The target is a bacterial protein of the iron-containing redox enzyme family, possibly a single domain of it: MTVMHATPVSIRREEIEKMASSVFRHEALRNDFYERWTTRSLPAEEVRVFAVEYLTRTIRTSEMVALSVVNTADRAARTECVKNLFSEYGGGDPEKVHLTLLENFLADLLGRVSGYSVTIDELYHESPLPSTLAFSSGQRALFTSADQRVVQGALLAQEWLAYSMMVRLYEGFRNYKSYYSSEEEFHEHCEYFYVHIGEAEKEHRIQAVESAAHVCTDPTDLARVQVGFDGFLDLTVEYWRGVEARMRAAGGLEFRAHANAVPAARAR

The starting binder is a 116-residue nanobody: QLQLVESGGGLVQAGGSLRLSCTASGSTFVMGWFRQGPGKEREFVAVIVISLDETYYVDSVKGRFTISRDNAKNTLYLQMNSLKSEDTAVYYCAAIESIKNVSVYWGKGTRVTVSS

Backbone model:
């Protein structure tokens, strides 16, 4: 007689991990923005679009994890969400706060490419794209869903996408080595990427799989997790399409503007 | 900015008890305790989600440690019983101020040494 008394946790994890790994083939990571970003260094106008839109997208990540804590009633799943939240934003090293690293990276890169000193306040005061604002409101809707399975699907997508996004963004950042006086100086400014690739990569993804597995016991639950997962990825696709389109337009405008006008960025 | 002040650390014999306190200067969404042992990374110990009045613990302290809060005093407690040498660490109070302004605030830590 086969034992039929428990939902095999290893099977739940396996199905969730299969879903999560689909991000690697998804348009959220395979699109024209990444092609543009990784092919060569970009002019100041395009880098500015990236800096503004990426800052705006990324600043809400911790809020989404905080919302997952509130909106995930399963105690085991919520425990993993709490661990994720503290790990994401201060995981035992206050000097390595992820937002501070992001801000320093963006201001430094844009300043070097522009030839002007750039402050982080300058980036916060620029108007983001409608597609970036739609991403922000859409992700909030997913993370405030009354269905904790949808919440967990969105979190799964967010955490698994983040690692690959960091790898792709780092790949393109390497095209900017000539703005740094040495290999050592360049690597000092890679800390934002190293922290997200080396320190947090495995823990956050494992925690997201564990939390989703706790709310997923049958194919109906799995389908609801999939809704949240796909919803987050679809928002991400539209986000990158908007960024790339503005970068293309800015590059054309920068070409004409370079002939007739002032630099796109100014230090305050 | 939210400030956190811990107290209650000290030297205690294995099997003994200590109570740690942490006073917050303002409102909090989540408060908890983390610890860093010699040569180890900082690790999660216990947390209370304030809006839900619910507590969560790492497995190694369940049944021995109790987290609680005095809302009137804006003070978080960690009652540590049946202490083991493995509990020797610097204990840090941590808090997240709100859902909208997620920033992790840390206290300076309080040292707990469990002697055998």
């Amino acid at each position: 007689m086969t034992v039929m008394h428990a939902t095999p946790v290893s099977i739940r994890r396996e199905e969730i991990e299969k879903m999560a790994s689909s991000v690697f083939r998804h348009e959220a990571l395979r699109n024209d923005f990444y092609e543009r970003w990784t092919t060569r260094s970009l002019p100041a106008e395009e880098v500015r679009v990236f800096a503004v839109e990426y800052l705006t997208r990324t600043i809400r990540t911790s809020e989404m994890v905080a919302l997952s804590v509130v909106n995930t009633a399963d105690r085991a799943a919520r425990t993993e969400c709490v661990k994720n939240l503290f790990s994401e934003y201060g995981g035992g090293d206050p000097e390595k706060v992820h937002l501070t690293l992001l801000e320093n990276f963006l201001a430094d890169l844009l300043g070097r490419v522009s030839g002007y000193s750039v402050t982080i306040d300058e980036l916060y005061h620029e108007s983001p794209l409608p597609s970036t604002l739609a991403f922000s409101s859409g992700q909030r809707a997913l993370f405030t869903s009354a269905d904790q399975r949808v919440v967990q699907g969105a979190l799964l997508a967010q955490e698994w996408l983040a690692y690959s996004m960091m790898v792709r963004l780092y790949e393109g950042f390497r095209n900017y080595k000539s703005y740094y006086s040495s290999e050592e100086e360049f690597h000092e400014h890679c800390e934002y990427f190293y922290v997200h690739i080396g320190e947090a990569e495995k823990e956050h993804r494992i925690q997201a799989v564990e939390s989703a597995a706790h709310v997923c016991t049958d194919p109906t639950d799995l389908a609801r997790v999939q809704v949240g997962f796909d919803g987050f990825l679809d928002l991400t696709v539209e986000y990158w399409r908007g960024v790339e389109a503005r970068m293309r337009a800015a590059g054309g405008l920068e070409f004409r503007a370079h002939a007739n006008a002032v630099p796109a960025a100014r230090a305050r | 900015q939210l400030q956190l002040v811990e107290s209650g650390g000290g030297l205690v014999q294995a099997g003994g008890s200590l109570r740690l306190s942490c006073t917050a200067s303002g409102s909090t969404f989540v408060m908890g305790w983390f610890r860093q042992g010699p040569g180890k990374e900082r690790e999660f110990v216990a947390v209370i989600v304030i809006s839900l009045d619910e507590t969560y613990y790492v497995d190694s302290v369940k049944g021995r440690f109790t987290i609680s809060r005095d809302n009137a005093k804006n003070t978080l407690y960690l009652q540590m019983n049946s202490l083991k040498s493995e509990d020797t660490a610097v204990y840090y109070c941590a808090a997240i101020e709100s859902i909208k302004n997620v920033s992790v605030y840390w206290g300076k830590g309080t040292r707990v040494t469990v002697s055998s």

The site is mostly helical. It offers a hydrophobic patch that includes the target's Ala66, Leu67, Val70, Val82, Leu85 and Phe86, with the charged Arg75 and Arg78 alongside. Numbering runs sequentially along each chain and follows no antibody scheme. Every structure and binding effect described here is predicted by computation, not measured. Each candidate is made from the template, meaning the best design so far.

The binder's Phe29 rests against target Val70. What does F29V do?

The candidate is predicted to bind more weakly, and it yields no reliable pose. Valine may be too short to fill the space the ring occupies.

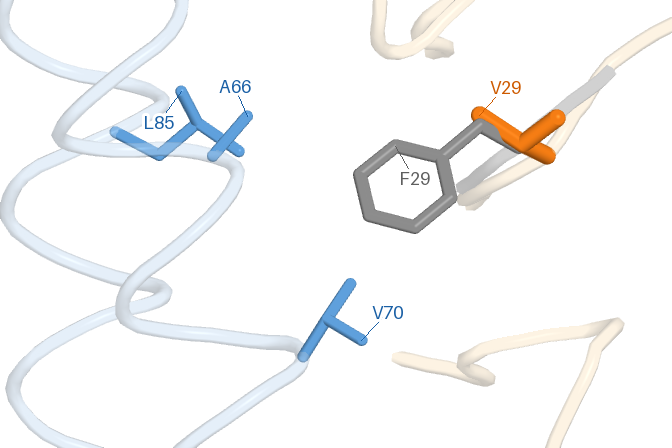
F29V is shown near Ala66, Val70 and Leu85, with the old side chain gray, the new one orange and target residues blue. Here and below, any dashes link polar atoms that lie close in one sampled model; the text follows the consensus of the predictions, so the two can differ.

What about F29Y/V102L, which adds a hydroxyl to that ring and lengthens the binder valine touching target Ser62 and Leu85?

This pair is far inferior by the score. The binder cannot be placed with confidence, so a buried hydroxyl and a crowded leucine are both only possible explanations.

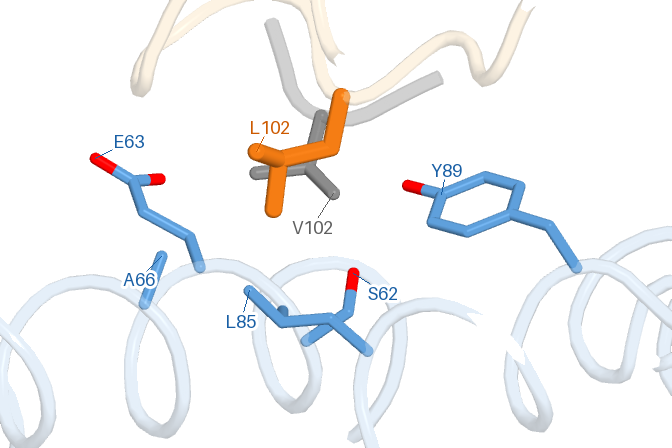
V102L is shown with target Ser62, Glu63, Ala66, Leu85 and Tyr89.

The binder's Asn101 has no lasting contact with the target. How does N101S fare?

It is computed to be favorable and becomes the template. Ser101 makes no steady contact either, although binder Trp106 now meets Gly92 in a target loop. Any benefit is probably indirect, perhaps through the shape of the binder's loop.

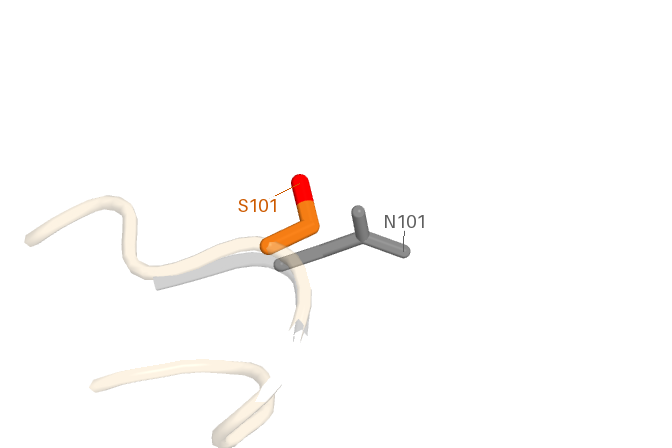
N101S is shown with no target residue near enough to draw.

Binder Glu97 has no steady partner, while Ile99 lies against target Ala66 and Leu67. What follows from shortening both with E97A/I99V?

The mutations are expected to reduce affinity. Ala97 remains unengaged and Val99 keeps both partners, so the contacts offer no clear explanation.

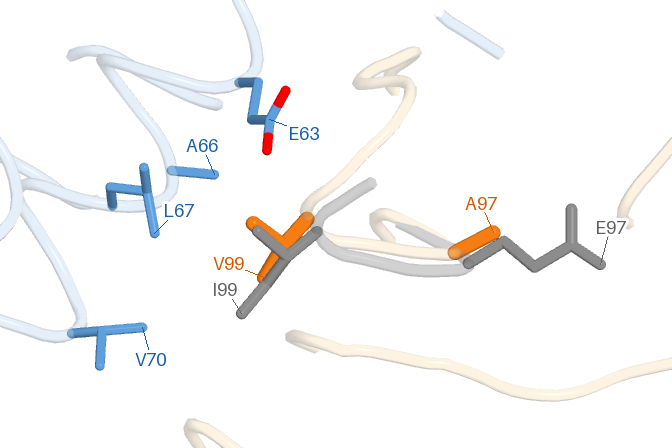
E97A/I99V is shown with target Glu63, Ala66, Leu67 and Val70.

What happens with I99V alone, beside the same Ala66 and Leu67?

Weaker binding is again predicted. Here Val99 touches only Leu67, while binder Phe29 picks up target Val69. Since valine keeps Ala66 in the previous candidate, the likely shared cost is a looser hydrophobic fit rather than one particular lost contact.

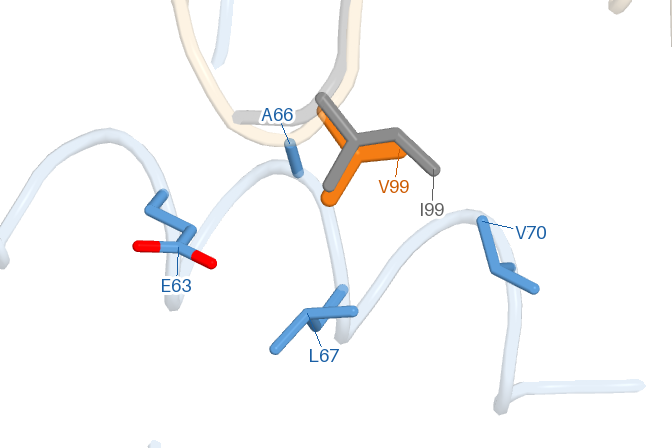
I99V is shown with target Glu63, Ala66, Leu67 and Val70.

Binder Tyr56 lies along target Arg75 and Arg78, hydrogen-bonding to the latter, and Val102 now touches target Ser62 and Tyr89. How does Y56T/V102W compare with the template?

It is inferior by the score. Thr56 trades the arginines for Thr79, and Trp102 reaches target Ile59 and Leu99. Binder Ile96 and Ile99 gain contacts with Tyr89, as does Lys100 with target Glu63. However, binder Leu52 leaves Arg78, and Thr55 loses its backbone hydrogen bond to Arg75. The losses around the arginines may outweigh the gains, though the two mutations cannot be judged separately.

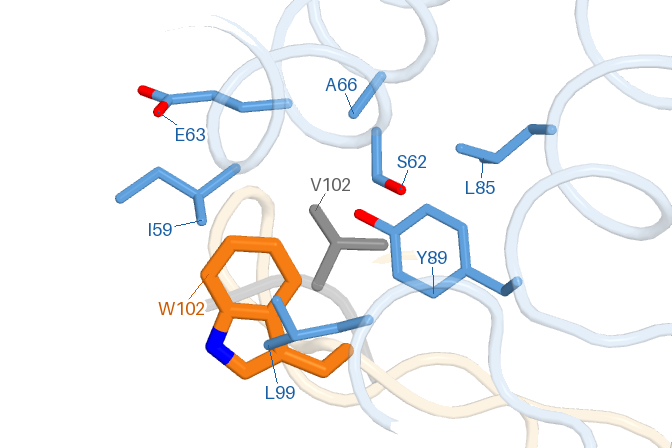
V102W is shown among target residues including Ile59, Ser62, Tyr89 and Leu99.

The binder's Lys100 only grazes target Glu63. What does reversing its charge with K100D do?

The mutation is computed to be unfavorable. Asp100 still brushes Glu63, and binder Ile99 loses target Ala66. Bringing two negative charges together may nudge the loop away.

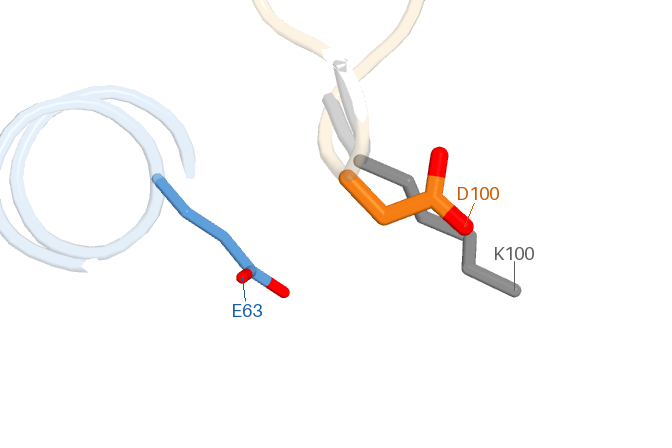
K100D is shown beside target Glu63.

Binder Val104 sits against target Phe86 and Tyr89. What is the effect of V104P?

This candidate is predicted to bind more tightly, so V104P joins N101S in the template. Pro104 keeps Phe86 and exchanges Tyr89 for Glu88. Binder Trp106 leaves Gly92 and hydrogen-bonds to Glu88, while Phe29 adds target Val69. Proline restricts the backbone and may hold the loop in a suitable shape while still offering a nonpolar surface.

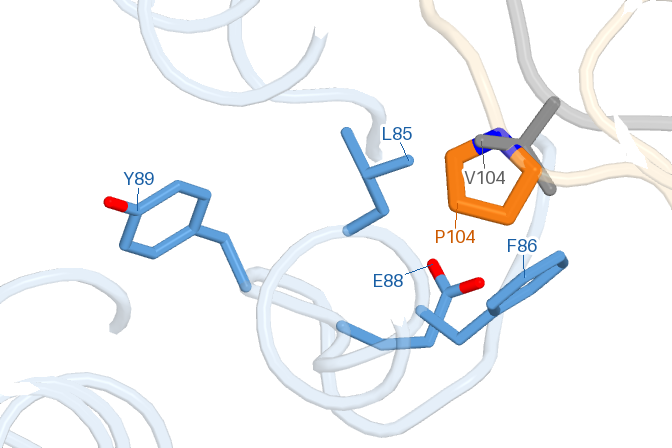
V104P is shown with target Leu85, Phe86, Glu88 and Tyr89.

In this template, binder Lys100 lies near the similarly charged target Arg140, and Val102 touches target Ser62. What comes of K100D/V102P?

The pair is expected to enhance affinity, and both mutations are carried forward. Asp100 has no steady contact, while Pro102 meets Ser62 and Glu63. Relief of repulsion, a stiffer loop or both could contribute. K100D alone is unfavorable in the earlier template, so either its surroundings matter or the proline offsets its cost.

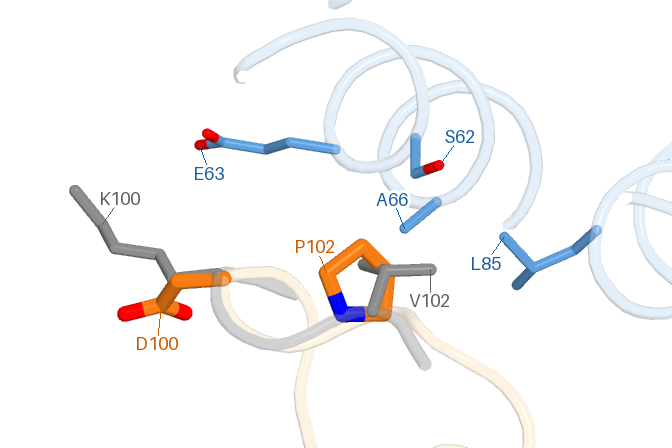
K100D/V102P is shown with target Ser62, Glu63, Ala66 and Leu85.

Binder Val49 touches target Val69, and binder Ala94 touches Phe86. What if V49M/A94Y enlarges both?

Much weaker binding is predicted, and no dependable pose emerges. One or both larger side chains probably lack room against the hydrophobic patch.

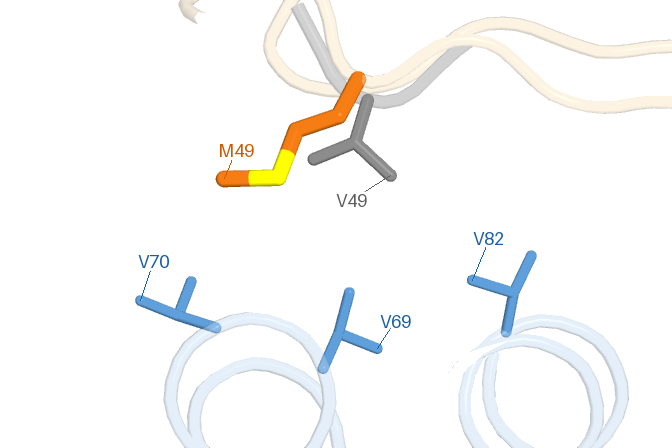
V49M is laid onto the template's pose beside target Val69, Val70 and Val82.

Binder Glu97 still has no steady target partner. What does E97A do by itself?

The candidate is about level by the score, and the template keeps Glu97. Ala97 also stays out of contact, although binder Pro102 gains target Ala66. The side chain at 97 seems to matter little, which fits I99V being the costly half of the earlier pair.

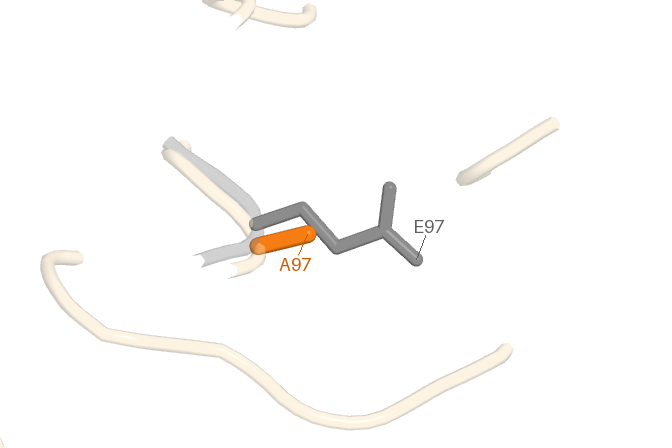
E97A is shown with no target residue within drawing range.

How does V49W/I99L fare, given that binder Val49 contacts target Val69 and Ile99 contacts target Ala66 and Leu67?

It is computed to be strongly unfavorable. With no trustworthy pose, the cause is uncertain: tryptophan may be too bulky, or leucine's different branching may fit poorly.

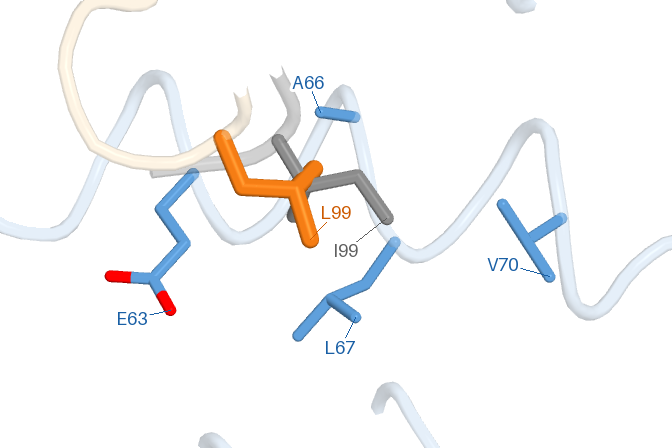
I99L is laid onto the template's pose beside target Glu63, Ala66, Leu67 and Val70.

The binder's Val30 is one of the residues surrounding target Phe86. What results from V30Y?

The mutation is expected to reduce affinity greatly. The complex cannot be modelled confidently, but a large ring with a polar tip plausibly overfills a hydrophobic space suited to valine.

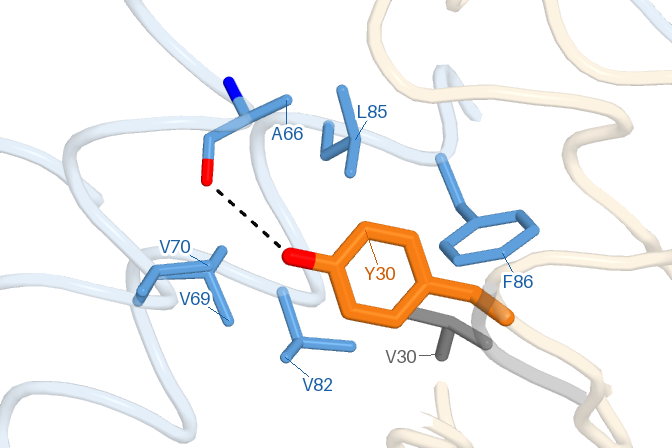
V30Y is shown among target residues including Val69, Val82, Leu85 and Phe86.

Binder Tyr56 still lies along target Arg75 and Arg78 and hydrogen-bonds to Arg78. What happens when Y56F removes its hydroxyl?

The candidate is predicted to bind more weakly and is set aside. Phe56 stays against both arginines and adds target Thr79, but the hydrogen bond is gone. Thr56 lacks that bond too, which suggests that the position needs a hydroxyl held at tyrosine's reach.

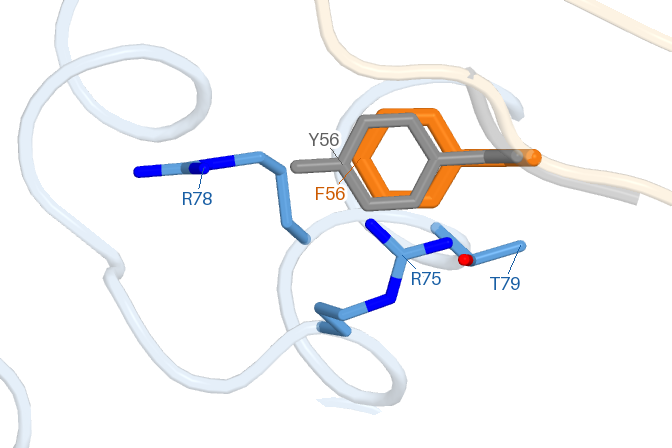
Y56F is shown with target Arg75, Arg78 and Thr79.

The best design carries K100D/N101S/V102P/V104P. It is far superior to the start by the score, and its interface is predicted with moderate confidence. Its sequence is: QLQLVESGGGLVQAGGSLRLSCTASGSTFVMGWFRQGPGKEREFVAVIVISLDETYYVDSVKGRFTISRDNAKNTLYLQMNSLKSEDTAVYYCAAIESIDSPSPYWGKGTRVTVSS

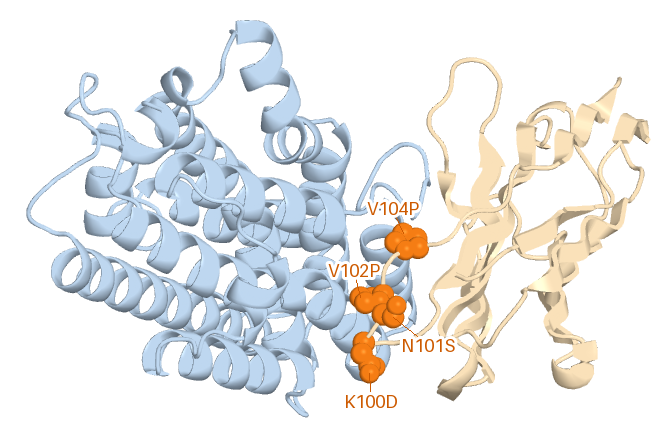
The final complex is shown with the target pale blue, the binder pale orange and the side chains of K100D/N101S/V102P/V104P as orange spheres.

For this target, the predictions favor a hydrophobic cradle around Phe86, built from binder Val30, Phe34, Ala94, Ile96, Pro104 and Trp106. Beside it, they favor the ring of binder Phe29 against target Val69 and Val70, and the full length of Ile99 against Ala66 and Leu67. Target Arg75 and Arg78 are held by salt bridges from binder Glu54, a backbone hydrogen bond from Thr55, and both the ring and hydroxyl of Tyr56.

The predicted gains all come from binder positions 100 to 104: serine at 101, proline at 104, and aspartate at 100 together with proline at 102. The predictions disfavor trimming positions 29 or 99 to valine, removing the hydroxyl at 56, and placing a residue as bulky as tyrosine at 30. Larger side chains at 49, 94 and 102 also look risky, although that evidence comes only from paired mutations.